Biochemist: What surface does this nanobody cover on its target, the polyhydroxyalkanoic acid system protein from Planctomycetia?

The target: MMIRWGRCLCCLGEDGRMPEFKTEVAHELGRDQAVDRLKEFVDQVQNQFQGQLDAADGAWAGHVLDFSLEASGVSITGQLIVEETRARVAGKLPLMALPMRGMIERQIAQQLQTALG

The starting nanobody: EVQLQASGGGLVQAGGSLRLSCAASGRTSSILLIAWFRQAPGKEREFVTAIDWSDGITSYTDSVKGRFTISRDNAKNTVYLEMNSLKPEDTAVYYCATLADLDPSGKLVLGIKRYWGQGTQVTVSS

Computed backbone of the complex, before any changes:
Amino acid sequence: MMIRWGRCLCCLGEDGRMPEFKTEVAHELGRDQAVDRLKEFVDQVQNQFQGQLDAADGAWAGHVLDFSLEASGVSITGQLIVEETRARVAGKLPLMALPMRGMIERQIAQQLQTALG
Amino acid sequence: EVQLQASGGGLVQAGGSLRLSCAASGRTSSILLIAWFRQAPGKEREFVTAIDWSDGITSYTDSVKGRFTISRDNAKNTVYLEMNSLKPEDTAVYYCATLADLDPSGKLVLGIKRYWGQGTQVTVSS
Repeated sequence: MMIRWGRCLCCLGEDGRMPEFKTEVAHELGRDQAVDRLKEFVDQVQNQFQGQLDAADGAWAGHVLDFSLEASGVSITGQLIVEETRARVAGKLPLMALPMRGMIERQIAQQLQTALG
Repeated sequence: EVQLQASGGGLVQAGGSLRLSCAASGRTSSILLIAWFRQAPGKEREFVTAIDWSDGITSYTDSVKGRFTISRDNAKNTVYLEMNSLKPEDTAVYYCATLADLDPSGKLVLGIKRYWGQGTQVTVSS
């Protein structure tokens, strides 16, 4: 197996082979309280999509969640990073989902704002 | 409800062209993303191409890039698939479906919509 490393693999999302998505929202909770709120949010997302998901994995390491979701042949992976004044999500999309990137970013931002507000 | 109907298939020789249509009716305002899939005899359904309903951004599986073009006609609520340089490997029943839409409460539903409609047969002879 050969791993190819460019200057920045995540920077190829516009014309590259690995489309990316990212978004962020501000909050005033501080990191620890925001993490507590976002753990509940992650549970709600899993429950909301329970019937639609073929697989869902996530692991918190402190204030970072590594996640992987799969539904009907669509796979989304990424990180949710909780900071003192903001929460950021960045991840990768399959090519079939590239047209939805803007909508995915808006939906994530809306849900994060609701959870952190 | 949204109804999707694929049409325009047929028999064509290798190297030929066809244009498929996917006509949407019903609650078309709930549609976010339309895709074409295909299923060859004895094989699993596979993704071919997708288009965002509103802004027209597209994606294609590697095996059809440069040969197939997806487009949307805003006035007709119809998505087209222009297939050029057809190969025997493209022989399949072609279906259109939603990959994303909104449920009645306005929440995002990800994944393949359950309403496939009848597919349209494309047969490419060598």

Structural biologist: A largely hydrophobic patch of helices and loops. All structures here are computer models, and the effects on binding are predicted from them, not measured. Numbering is sequential along each chain, not an antibody scheme. Edited residues are the binder's, and their contact partners are the target's.

Biochemist: What does the first step, S59T+A100L+L110F, do?

Structural biologist: S59 in CDR2 hydrogen-bonds to target L95's backbone. In CDR3, A100 touches M100, and L110's backbone bonds to Q52. The variant comes out behind in the prediction, with no reliable pose to explain why.

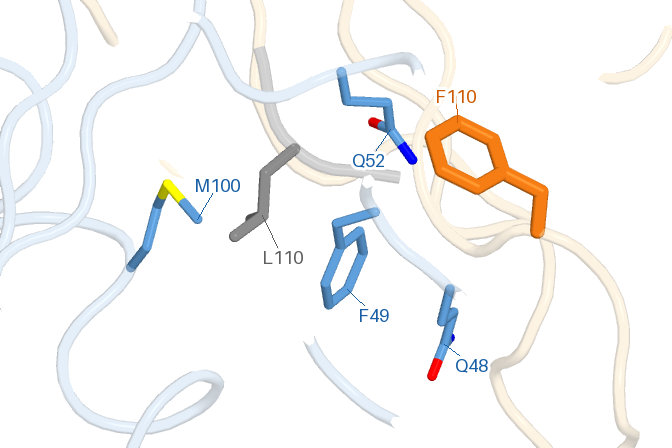
L110F overlaid on the earlier pose near target F49 and Q52, with the old side chain gray, the new orange and the target blue. These views use one predicted model apiece and draw its polar contacts as dashes; a bond that most other predictions lack is treated as absent in the text.

Biochemist: And D52N+V109I?

Structural biologist: D52 in CDR2 rests on target P99, while V109 grazes Q52. The pair is predicted to stabilize the complex greatly and becomes the parent sequence. Binder N52 adds a hydrogen bond to P99's backbone, plausibly because an amide can donate where a carboxylate cannot, though neither edit is tested alone.

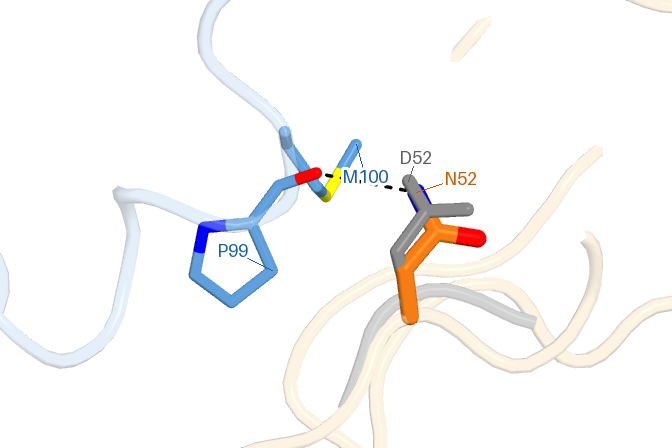
D52N beside target P99 and M100.

Biochemist: What about A50D+S59N+L110D?

Structural biologist: A50 brushes target M96 and P99, S59 bonds to L95, and L110 contacts F49 and Q52. This comes out far behind in the prediction. The pose is uncertain, but carboxylates beside nonpolar residues are probably costly.

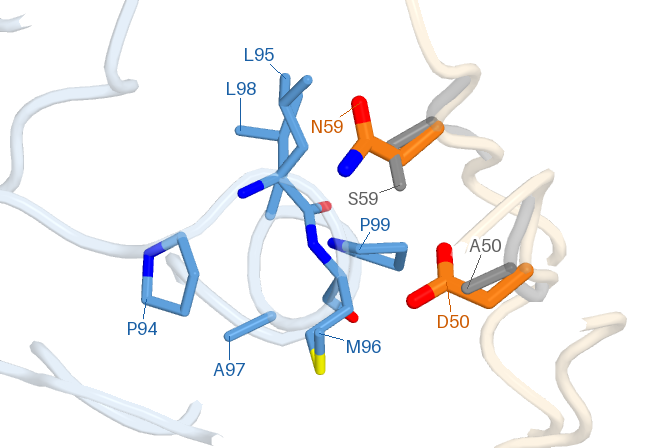
S59N+A50D on the earlier pose, near target L95, M96 and P99.

Biochemist: How does L33A+I34M+I57S fare?

Structural biologist: L33 in CDR1 lies against target P99 and M100, I57 touches P99, and I34 has no steady partner. The step is predicted to destabilize the complex greatly. A33 keeps only M100, S57 hardly reaches P99, and the pose shifts, suggesting too little packing remains around the proline.

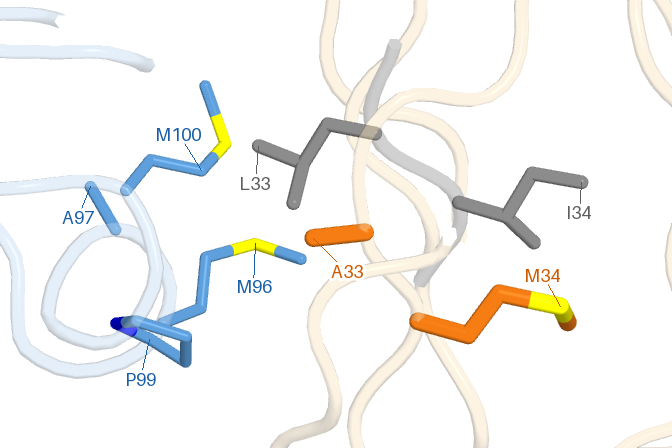
L33A+I34M near target M96, P99 and M100.

Biochemist: And L33A+G106L+R114M?

Structural biologist: L33 covers target P99 and M100, while G106 and R114 in CDR3 lack lasting contacts. The combination comes out behind in the prediction. L106 reaches F49 and M114 reaches M96, but A33 loses P99, and the shifted binder loses L110's bond to Q52. Those losses may outweigh the gains.

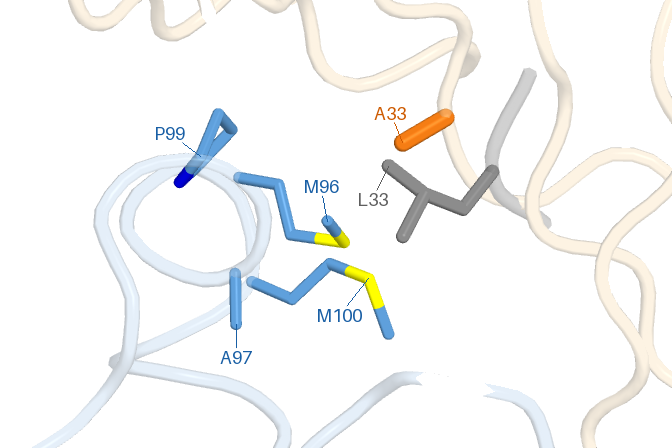
L33A beside target P99 and M100.

Biochemist: What happens with S59Y+A100W+I112T?

Structural biologist: S59 sits against target L95, L98 and P99, A100 against M100, and I112 against S72. Strong destabilization is predicted. No dependable pose emerges, so crowding by the aromatic rings is only a guess.

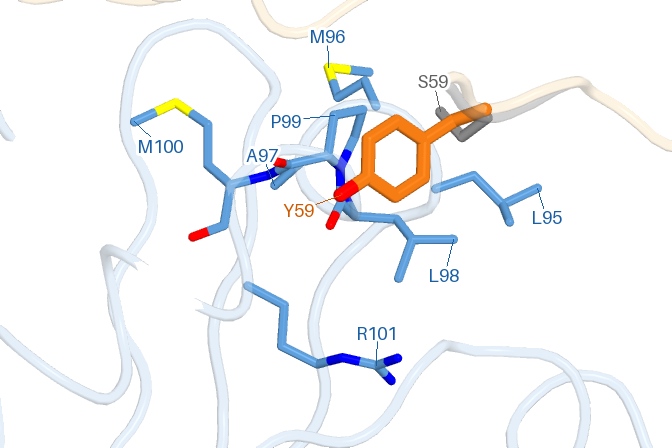
S59Y on the earlier pose, near target L95, L98 and P99.

Biochemist: And L32F+L33E+I57L?

Structural biologist: L32 touches target M103, L33 meets P99 and M100, and I57 meets P99. The variant falls far behind in the prediction. Its placement is unresolved, though glutamate would plausibly suit this greasy patch poorly.

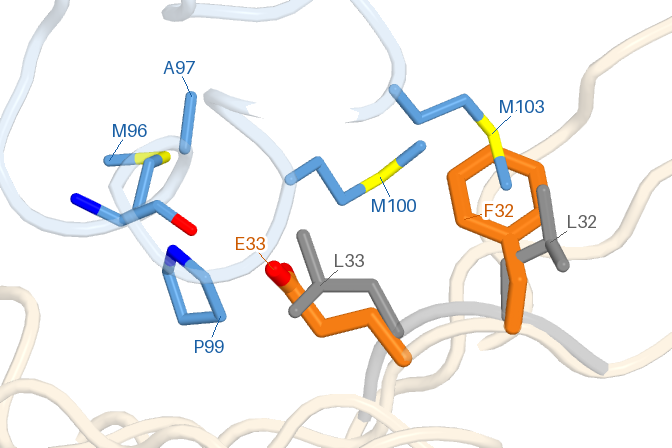
L33E+L32F on the earlier pose, near target P99, M100 and M103.

Biochemist: What of L33Y+I51L+S59D?

Structural biologist: L33 and S59 both lean on target P99, which I51 only skims, and S59 bonds to L95. These edits are predicted to destabilize the complex severely. The new contacts are uncertain, but charged aspartate cannot donate a hydrogen bond as serine can, which may contribute.

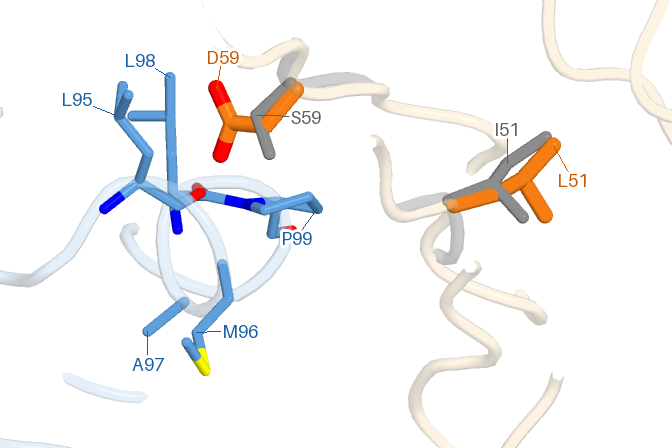
S59D+I51L on the earlier pose, near target L95 and P99.

Biochemist: And L33F+T58W+S59W?

Structural biologist: L33 and S59 hold those same contacts, and T58 grazes target P99. This too comes out far behind in the prediction. There is no trustworthy pose, although the rings may be too bulky here.

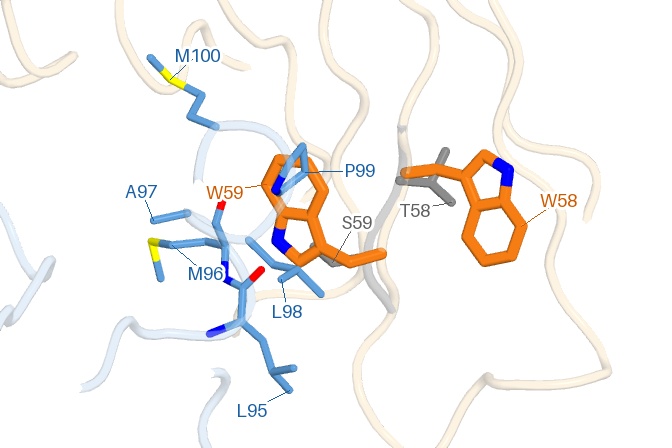
S59W+T58W on the earlier pose, near target L95, L98 and P99.

Biochemist: What does L33V+G106L do?

Structural biologist: L33 spans target P99 and M100, and G106 has no regular partner. The prediction is essentially unchanged, so the parent sequence stays. V33 keeps M100 and L106 meets F49 and Q52, but the pose shifts and binder L110 loses its bond to Q52. Gains and losses seem to cancel.

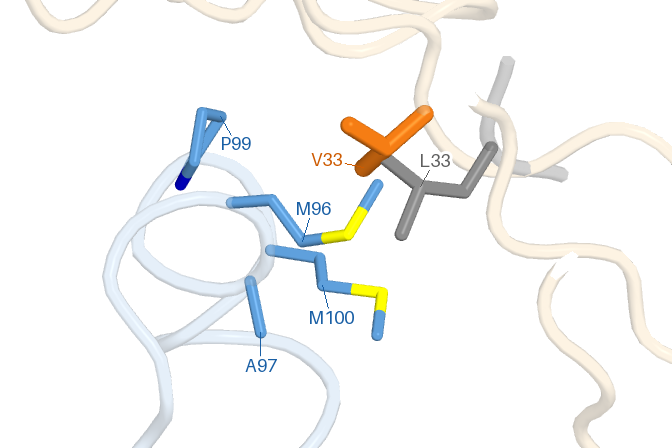
L33V beside target P99 and M100.

Biochemist: How about K107G+G111F+R114M?

Structural biologist: K107 touches target Q48, while G111 and R114 make no steady contact. This CDR3 step comes out ahead in the prediction and becomes the parent sequence. In a shifted pose, F111 lies against F49 and Q52, M114 touches M96 and bonds through its backbone to S72, and G107 grazes Q107. Added hydrophobic packing probably helps, but no single edit can take the credit.

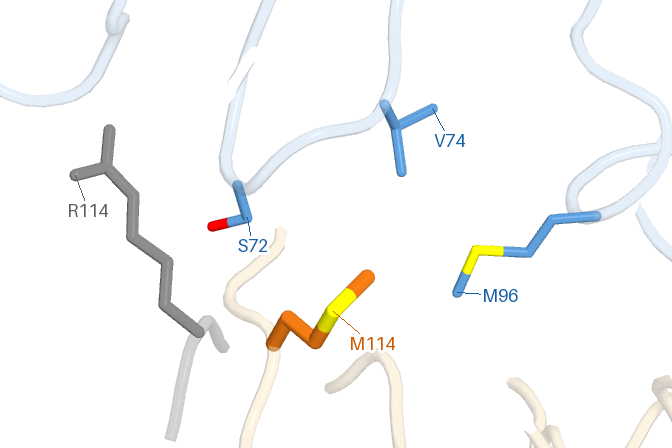
R114M near target S72, V74 and M96, with the old binder laid onto the new pose.

Biochemist: And L33V+L110P+I112N?

Structural biologist: L33 now touches target M96 and M100, L110 meets V45 and L53, and I112 contacts V74 and bonds through its backbone to S72. The step is predicted to stabilize the complex and gives the new parent sequence. The pose moves again: P110 settles on M103 and I104, V33 keeps M100, and N112 makes only glancing contacts. Binder G107 gains a backbone bond to target Q107, and binder D62 is no longer near the like-charged target E14. Proline may favor a loop shape that fits this helix.

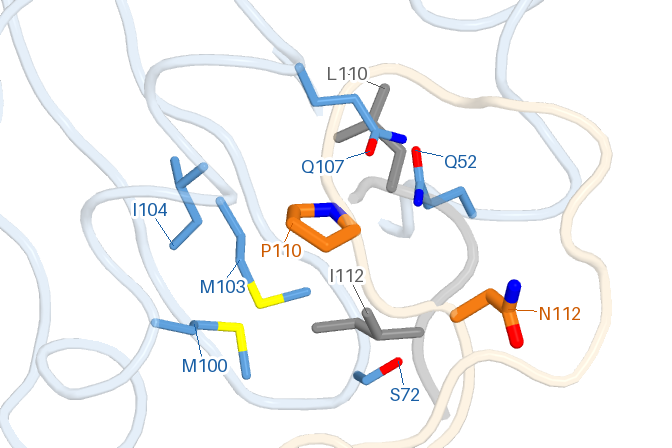
L110P+I112N near target S72, M103 and I104, with the old binder laid onto the new pose.

Biochemist: What follows from L99K+P110M?

Structural biologist: Binder L99 nestles among target V74, M96 and M100, and P110 against M103 and I104. The pair lands far behind in the prediction. K99 loses V74, and M110 trades M103 for I76. A charge in nonpolar surroundings and a looser loop could both cost stability.

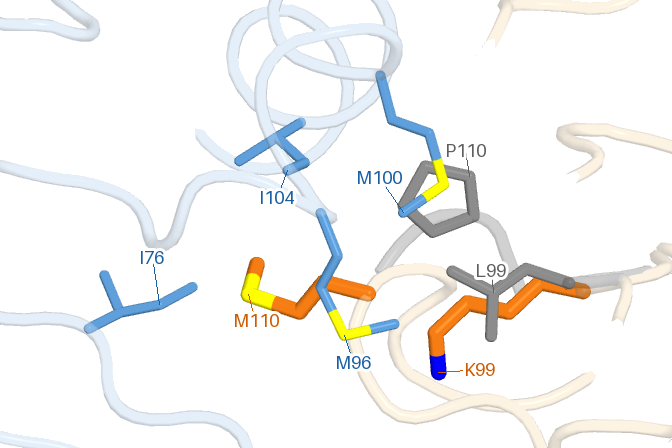
P110M+L99K near target I76, M96 and I104, with the old binder laid onto the new pose.

Biochemist: And I57T+K113L?

Structural biologist: I57 rests on target P99, and K113 skims S72. The edits are predicted to destabilize the complex greatly. Both contacts persist, so they explain little. Elsewhere, binder G107 and L108 lose backbone bonds to target Q111 and Q52, which may matter more.

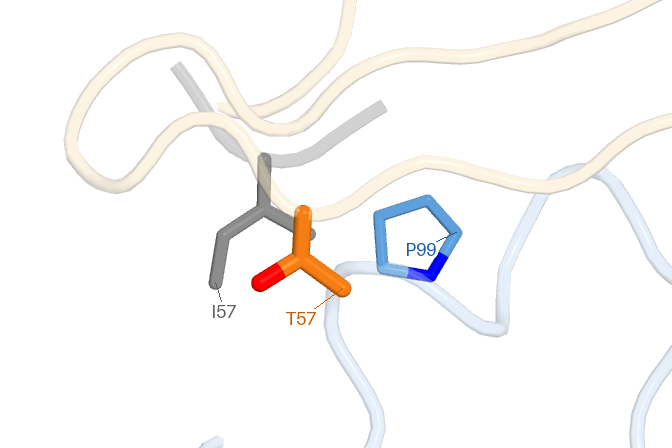
I57T beside target P99.

Biochemist: What about A35I+P110N+F111Y?

Structural biologist: A35 touches target M96, and P110 meets M103 and I104. F111 contacts A71, S72, V74 and M100, with a backbone bond to Q52. The prediction puts this far behind. I35 keeps M96, but N110 only brushes Q52 and Y111 packs against Q52 alone, suggesting that the more polar loop loses its hydrophobic footing.

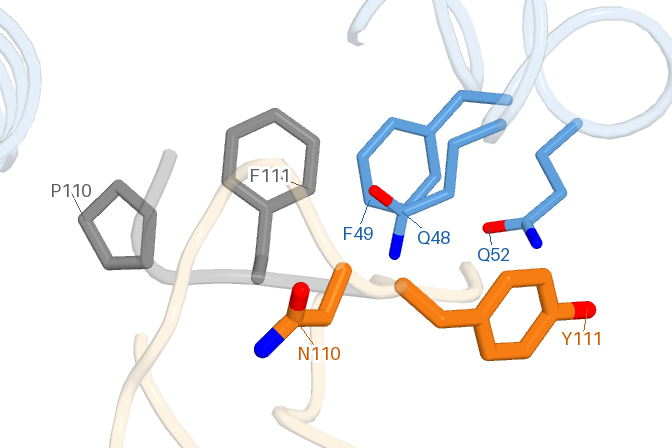
F111Y+P110N near target F49 and Q52, with the old binder laid onto the new pose.

Biochemist: And L32Y+A97G+L99F?

Structural biologist: L32 covers target M100 and M103, A97 grazes M96, and L99 meets V74, M96 and M100. A large destabilization is predicted. Y32 keeps both partners, but G97 has none, F99 loses V74, and binder A35 and A50 lose target M96. Like lysine, phenylalanine may fit position 99 less well than leucine.

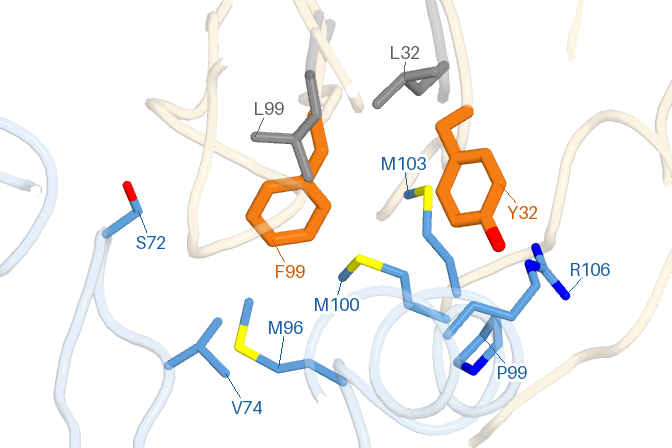
L99F+L32Y near target V74, M96, M100 and M103.

Biochemist: Which design is best overall?

Structural biologist: The one carrying L33V+D52N+K107G+V109I+L110P+G111F+I112N+R114M, which comes out far ahead of the start in the prediction, with a confidently modelled interface: EVQLQASGGGLVQAGGSLRLSCAASGRTSSILVIAWFRQAPGKEREFVTAINWSDGITSYTDSVKGRFTISRDNAKNTVYLEMNSLKPEDTAVYYCATLADLDPSGGLIPFNKMYWGQGTQVTVSS

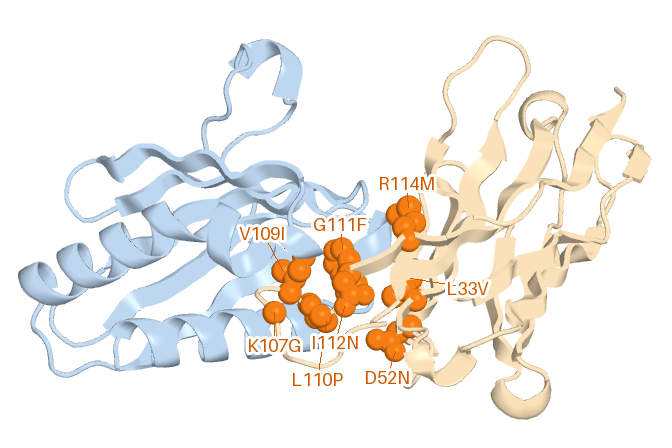
The final complex, with the target pale blue, the binder pale orange and side chains differing from the start as orange spheres.

Biochemist: So what does this target want from a binder?

Structural biologist: The predictions favor nonpolar cover for its methionines. Binder A35, F37, F47, A50, L99 and M114 surround target M96, while binder L32, V33, L99 and F111 cover target M100. A proline at binder position 110 fits against target M103 and I104.

They also favor small, neutral hydrogen-bonding groups. Binder N52 and S59 engage the target backbone at P99 and L95, with binder I57 packing alongside, and the CDR3 backbone bonds to target Q52, Q107 and Q111.

They disfavor replacing binder S59, putting charges at 33, 50, 99 or 110, and placing aromatic rings at 33 or 99. Because the edits always come in groups, each single-position preference remains an inference.